# Side-chain swaps in a minibinder against a DUF2203 protein

The starting design was a 76-residue minibinder, modelled with its second strand paired along an N-terminal strand of the target, a DUF2203 domain-containing protein from Pseudomonadota. All structures and binding effects described here were computed, not measured.

Target sequence: MPFEFRINVCREPRAFSLAEARALFPLVQRITLAAYKELEPVRRRLEAALPASPEIREIERQYETVVRRWVGKMERLGLVVKGLWLVDFDTGDGYLCWKFPELRIGHYHGYQEDFAGRRPLRDIVEELDPDWAHA

Starting binder sequence: GVDLEGNTVTFRFDIPGLSPALRERLAERLQPYSDELQAVADNQEEFERAYERVEREMPSLEAEFERLAAEERRRQ

Folding the sequences together gives this model.
């Protein structure tokens, strides 16, 4: 009979300032790189598998496990996952947007826009001087 | 291993022949991990760090209790 031990934790959702997002970013980047590296051998096995191979379902389960774990970690940090490896930091009026392997949080888009409509963060700060951009 | 879904953390092990006494000892061994996660639950950065640490330690704990269960079986 399997052993289980459960606890409940309570975490609060949040909106980020730019400074808060930047402070968190090294952790986000590290977790994402680790997940990317974990997924690479699984992806290669899936691409190499023969069509209708009996192992495909197991490889797919491994793929889903890595992705779901990464999504969970991002969501526990208060981020919105928009795709693999794409996360948004909610500022209260839009999203600071980051996609691995970009070296920094360099883009922003409003709530009504998506990744394709994101703009350089510098332009947004210069044009709007938003409250979340100040320390 | 350990899994988090929503706000529920589940420690899960499939150890053959885990006796009621060893189940109780395993629960006692997990209590400090539970306490750590609950203590930092309202700080997203600290929670993720603690969760990663807990996640890394679960294979060793499982192996320990697999050995303890095997030792109990030999004495019977």
């Amino acid at each position: 009979m399997p052993f289980e031990f459960r606890i409940n934790v309570c975490r609060e959702p949040r909106a980020f300032s730019l400074a808060e997002a930047r402070a968190l970013f090294p952790l986000v980047q590290r977790i994402t790189l680790a997940a990317y590296k974990e997924l690479e051998p699984v992806r290669r096995r899936l691409e190499a598998a023969l069509p209708a191979s009996p192992e495909i379902r197991e490889i797919e389960r491994q793929y889903e496990t890595v992705v779901r774990r990464w999504v969970g970690k991002m969501e526990r940090l208060g981020l919105v996952v928009k795709g693999l490896w794409l996360v948004d930091f909610d500022t209260g009026d839009g999203y600071l947007c980051w996609k691995f392997p970009e070296l920094r949080i360099g883009h922003y888009h409003g709530y009504q826009e998506d990744f394709a409509g994101r703009r350089p963060l510098r332009d947004i700060v210069e044009e709007l001087d938003p409250d979340w951009a100040h320390a | 291993g350990v899994d988090l879904e929503g706000n529920t953390v589940t420690f899960r092990f499939d150890i053959p022949g885990l006796s009621p006494a060893l189940r109780e000892r395993l629960a006692e061994r997990l209590q400090p991990y539970s306490d750590e996660l609950q203590a930092v639950a309202d700080n997203q950065e600290e929670f993720e760090r603690a969760y990663e640490r807990v996640e890394r330690e679960m294979p060793s704990l499982e192996a320990e209790f697999e050995r303890l269960a095997a030792e109990e079986r030999r004495r019977q």

Binder Val9, Phe11 and Phe13 formed backbone hydrogen bonds with target Ile7, Phe5 and Phe3, respectively. The binder's first helix covered these hydrophobic side chains, while its second reached target Leu24, Lys73, Arg76 and Leu77. Swaps always refer to binder residues, and each design was made from, and compared with, the best design so far.

## Design 1

Together, Thr8→Ile, Phe13→Tyr and Phe47→Asn were expected to hurt binding badly. Thr8 had hydrogen-bonded to target Asn8, and the phenylalanines had rested against target Phe3, Val9, Arg11 and Arg76. The variant could not be placed reliably, so a loss of these interactions was only an inference.

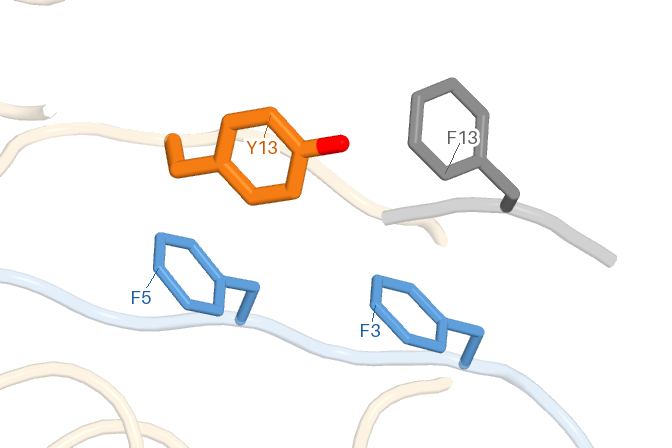
Phe13→Tyr, overlaid on the earlier pose near target Phe3 and Phe5, with the old side chain gray, the new one orange and target residues blue. The close-ups each come from a single predicted structure, whose polar contacts are dashed; the description keeps to bonds found in a majority of the models.

## Design 2

Leu4→Lys, Gln38→Lys and Ala41→Glu were expected to hurt. The original residues had met target Arg76, the Asn8 backbone and Val9, respectively. New charges beside an arginine and a valine may have been unwelcome, but the pose was uncertain.

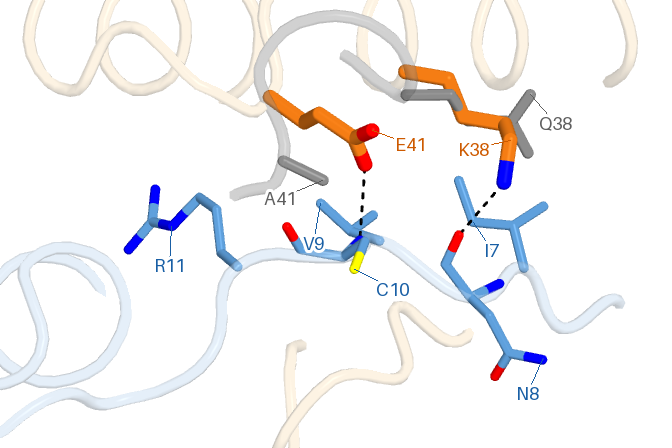
Gln38→Lys and Ala41→Glu beside target Ile7 through Arg11.

## Design 3

On its own, Tyr51→Phe hurt predicted binding. This second-helix tyrosine had lain against target Arg76. The swap removed only a hydroxyl, and no dependable pose emerged to explain the result.

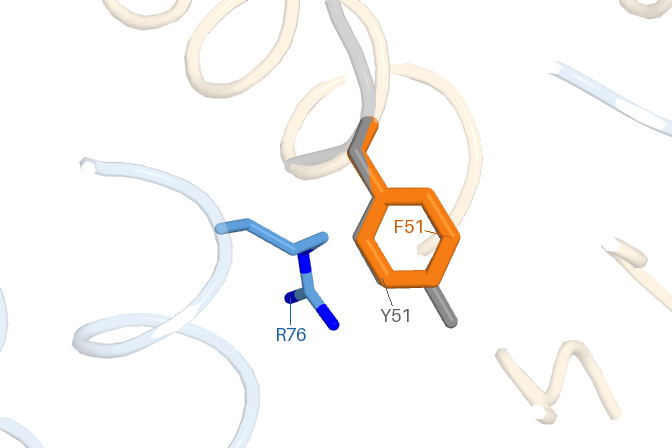
Tyr51→Phe, overlaid on the earlier pose beside target Arg76.

## Design 4

Combining Phe11→Met, Asp14→Ser and Ala41→Arg was expected to hurt. Phe11 had leaned on target Phe5, Asp14 had grazed target Pro2, and Ala41 had touched target Val9. Losing the aromatic pair or crowding the loop might have mattered, though the placement was unreliable.

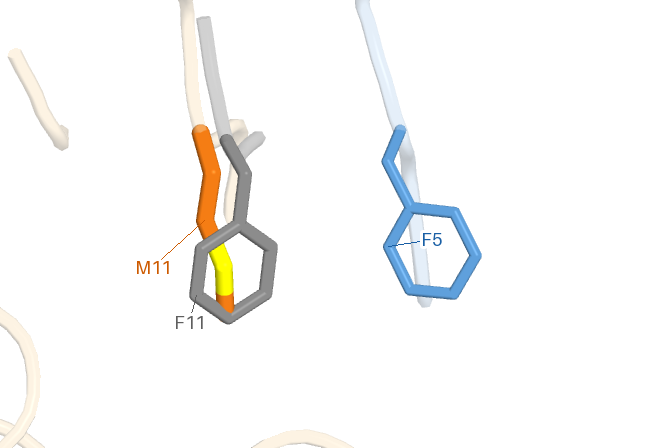
Phe11→Met, overlaid on the earlier pose beside target Phe5.

## Design 5

Arg23→Ile, Glu45→Asp and Glu48→Lys were expected to hurt greatly. Arg23 had hydrogen-bonded to the backbone of target Met1 and Pro2, Glu45 had touched target Leu24, and Glu48 had formed a salt bridge with target Arg76. The pose was doubtful, but isoleucine cannot supply those hydrogen bonds, and lysine might repel the arginine.

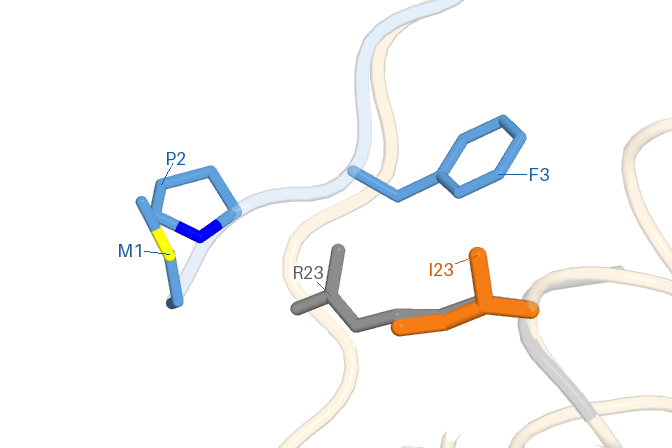
Arg23→Ile, overlaid on the earlier pose near target Met1, Pro2 and Phe3.

## Design 6

With Phe11→Tyr, Leu30→Ala and Glu45→Gln, predicted binding was hurt severely. Phe11 and Leu30 had covered target Phe5, with Leu30 also reaching Phe3, while Glu45 lay by target Leu24. An added hydroxyl and a shortened side chain may have spoiled the hydrophobic cover, although no trustworthy pose confirmed this.

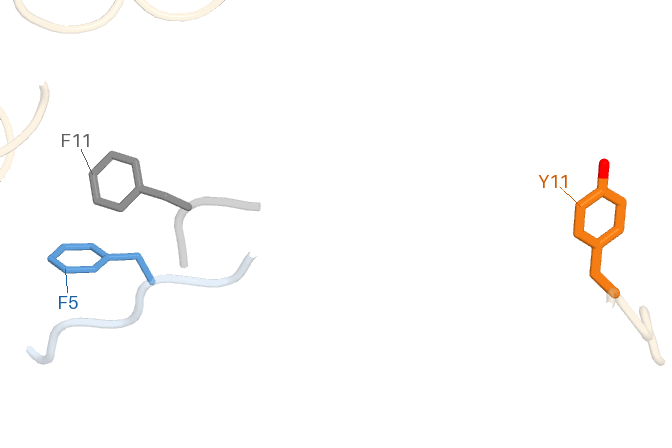
Phe11→Tyr, overlaid on the earlier pose beside target Phe5.

## Design 7

Gln31→Ala, in the first helix, was expected to hurt a great deal. The glutamine had only brushed target Phe5, and the variant's position was uncertain, so the contacts did not explain the loss.

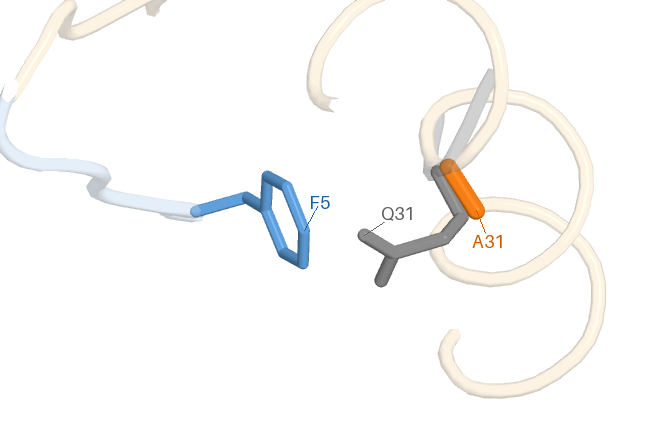
Gln31→Ala, overlaid on the earlier pose near target Phe5.

## Design 8

The swaps Arg23→Leu, Leu37→Lys and Gln44→His hurt predicted binding sharply. Arg23 and Gln44 had both hydrogen-bonded to the target backbone, and Leu37 had covered target Ile7. Lost bonds or a charge beside that isoleucine were plausible causes, unverified without a reliable pose.

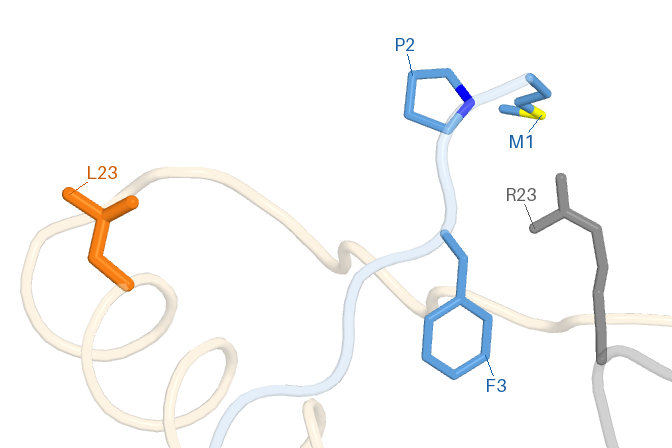
Arg23→Leu, overlaid on the earlier pose near target Met1, Pro2 and Phe3.

## Design 9

Arg23→Gln, Gln38→Trp and Phe47→Tyr left expected binding about unchanged. In a shifted pose, Gln23 lay against target Phe3 and Phe5 without the arginine's hydrogen bonds. Trp38 traded target Asn8 for Val9, Cys10 and Arg76, while Tyr47 kept no lasting contact. Gains and losses apparently balanced, and the starting design remained the best design so far.

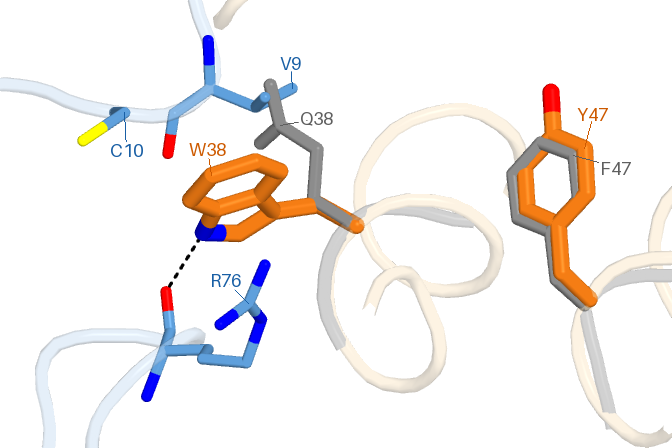
Gln38→Trp and Phe47→Tyr near target Val9, Cys10 and Arg76, with the old binder overlaid on the new pose.

## Design 10

Asp42→Asn, Gln44→Pro and Tyr51→Phe were expected to help, and all were carried forward. Asp42 had skimmed target Cys10, whereas Asn42 hydrogen-bonded to the target Glu12 backbone. Pro44 gave up the glutamine's hydrogen bonds but still touched target Leu77, and may have steadied the start of the second helix. Phe51 stayed against target Arg76. Because Tyr51→Phe alone had hurt, the gain probably depended on one or both accompanying swaps.

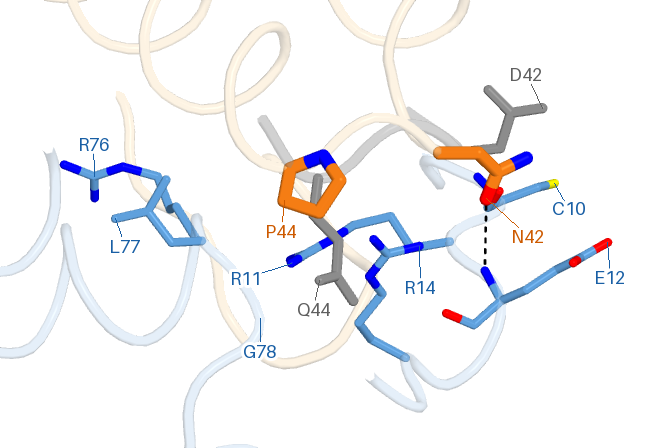
Gln44→Pro and Asp42→Asn near target Cys10, Glu12, Arg14 and Leu77.

## Design 11

Leu4→His, in the first strand, helped predicted binding and was kept. Like leucine, histidine rested on target Arg76. Elsewhere, binder Ala41 gained a backbone hydrogen bond to target Arg11, and binder Glu48 a salt bridge to target Lys73, suggesting a subtly better seating.

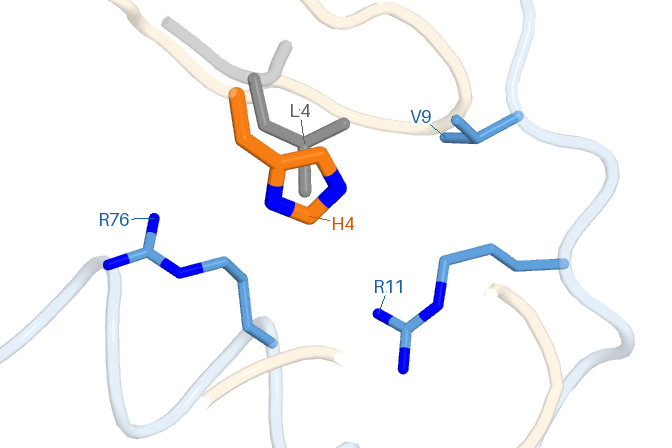
Leu4→His near target Val9, Arg11 and Arg76.

## Design 12

Phe51→Trp was expected to hurt. The larger ring still met target Arg76, but binder Phe47 lost contact with target Val9, perhaps because the added bulk displaced it.

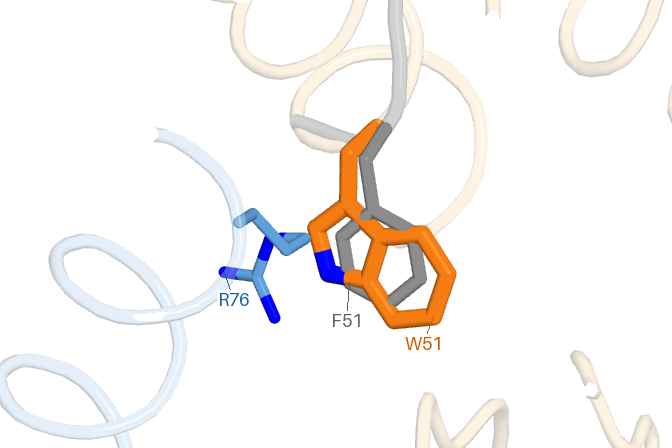
Phe51→Trp beside target Arg76.

## Design 13

Glu45→Val was expected to help and joined the best design so far. In this pose both the old and new side chains touched target Leu27. A small hydrophobic residue presumably suited the leucine better than a carboxylate did.

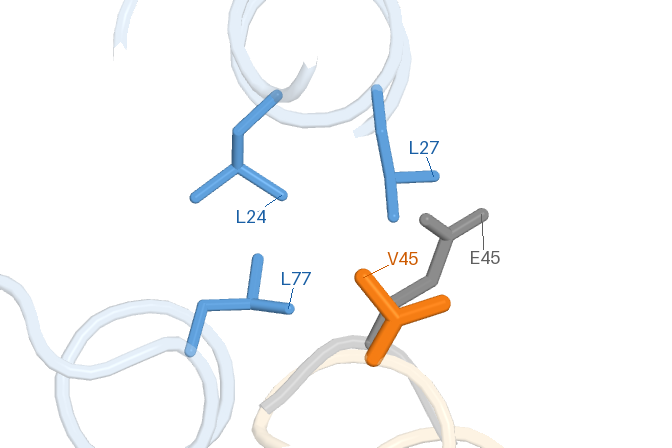
Glu45→Val near target Leu24, Leu27 and Leu77.

## Design 14

Jointly, Gln38→Lys, Asn43→Asp and Glu48→Leu helped predicted binding, and were retained. Leu48 replaced salt bridges to target Lys73 and Arg76 with nonpolar contact against both, while still touching target Leu77. Lys38 lost the hydrogen bond to target Asn8, and position 43 stayed clear of the target. Binder His4 gained a hydrogen bond to Arg76. Better hydrophobic packing was a plausible reason, but no swap was isolated.

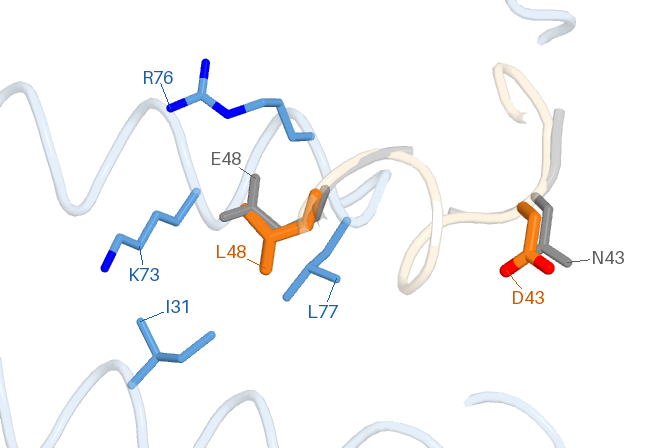
Glu48→Leu and Asn43→Asp, shown with target Ile31, Lys73, Arg76 and Leu77.

## Design 15

His4→Phe, Asp43→Asn and Phe51→Tyr were expected to hurt substantially. Phe4 touched target Arg11 and Arg76 but lacked the histidine's hydrogen bond. Tyr51 remained on Arg76, and Asn43 made no lasting contact. Binder Phe47 came away from target Val9 and Arg11, possibly crowded by the larger rings.

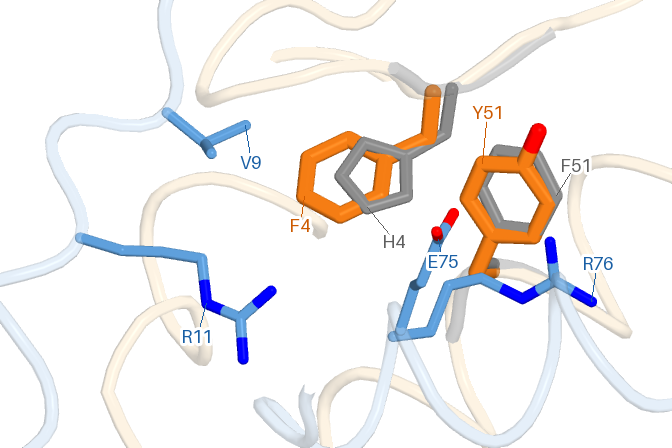
His4→Phe and Phe51→Tyr near target Val9, Arg11 and Arg76.

## Design 16

Asn7→Leu, Leu18→Phe and Phe51→Tyr hurt expected binding heavily. In the loops, Leu7 kept the backbone bond to target Val9 but lost the asparagine's hold on target Arg11, and Phe18 stayed on target Phe3. Tyr51 hydrogen-bonded to target Arg76, while binder His4 lost that arginine altogether. These losses seemingly outweighed new contacts along the target strand.

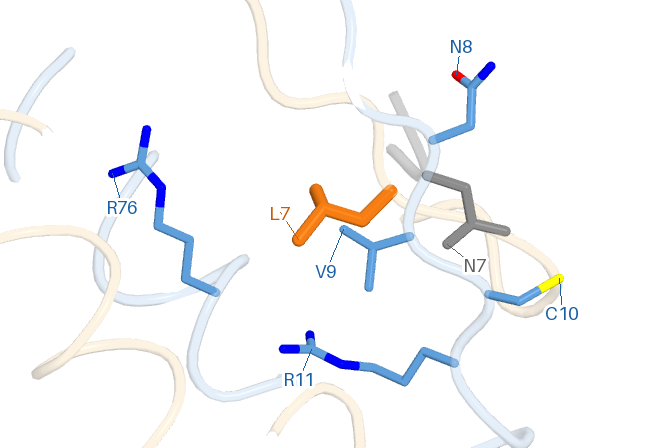
Asn7→Leu near target Asn8, Val9, Cys10 and Arg11.

## Design 17

Leu18→Gln, Arg23→Met and Ala41→Val were expected to hurt by a wide margin. Gln18 gained a hydrogen bond to the target Met1 backbone, but Met23 lost those to Met1 and Pro2. Val41 touched target Val9 and Arg11 without the alanine's backbone bond. Binder Phe13 and Leu30 no longer covered target Phe3, suggesting that this end had loosened.

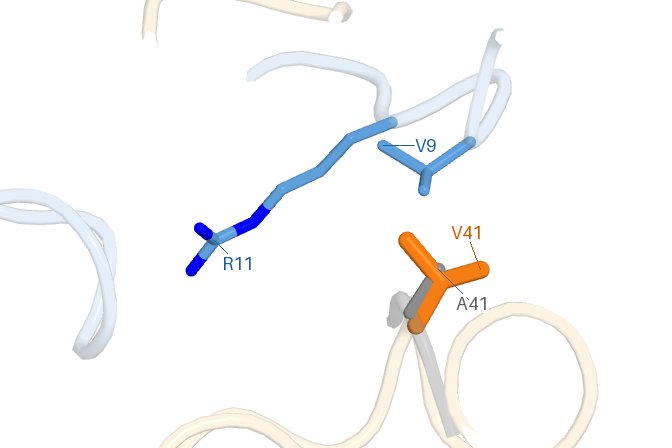
Ala41→Val beside target Val9 and Arg11.

## The final design

Design 14 was the best overall, with a confidently modelled interface and far better predicted binding than the start. It carried Leu4→His, Gln38→Lys, Asp42→Asn, Asn43→Asp, Gln44→Pro, Glu45→Val, Glu48→Leu and Tyr51→Phe.

Final binder sequence: GVDHEGNTVTFRFDIPGLSPALRERLAERLQPYSDELKAVANDPVEFLRAFERVEREMPSLEAEFERLAAEERRRQ

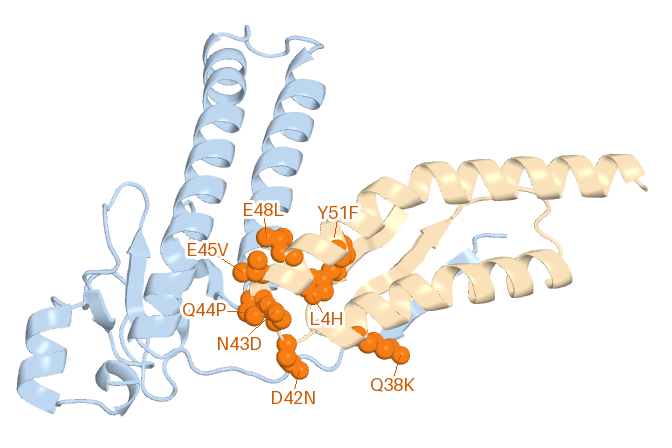
The final complex, with the target pale blue, the binder pale orange and side chains differing from the start as orange spheres.

## What this target wants from a binder

The predictions favored pairing with the target strand through binder Val9, Phe11 and Phe13, with Leu18, Leu26 and Leu30 covering its phenylalanines. Polar residues held the edges: binder Arg12 at target Glu4, Arg23 at the target's N-terminus, and Asn7 and Asn42 at the backbone of target Arg11 and Glu12.

Against the target's helices, they favored a largely nonpolar face of binder Pro44, Val45, Phe47, Leu48 and Phe51, with His4 hydrogen-bonding to target Arg76. Of these, only His4 and Val45 showed a benefit as single swaps.

The predictions argued against tryptophan at binder position 51 and, for unclear reasons, alanine at 31. Designs that enlarged Ala41, replaced Phe11 or made position 23 hydrophobic also fared poorly, although those swaps always came with others.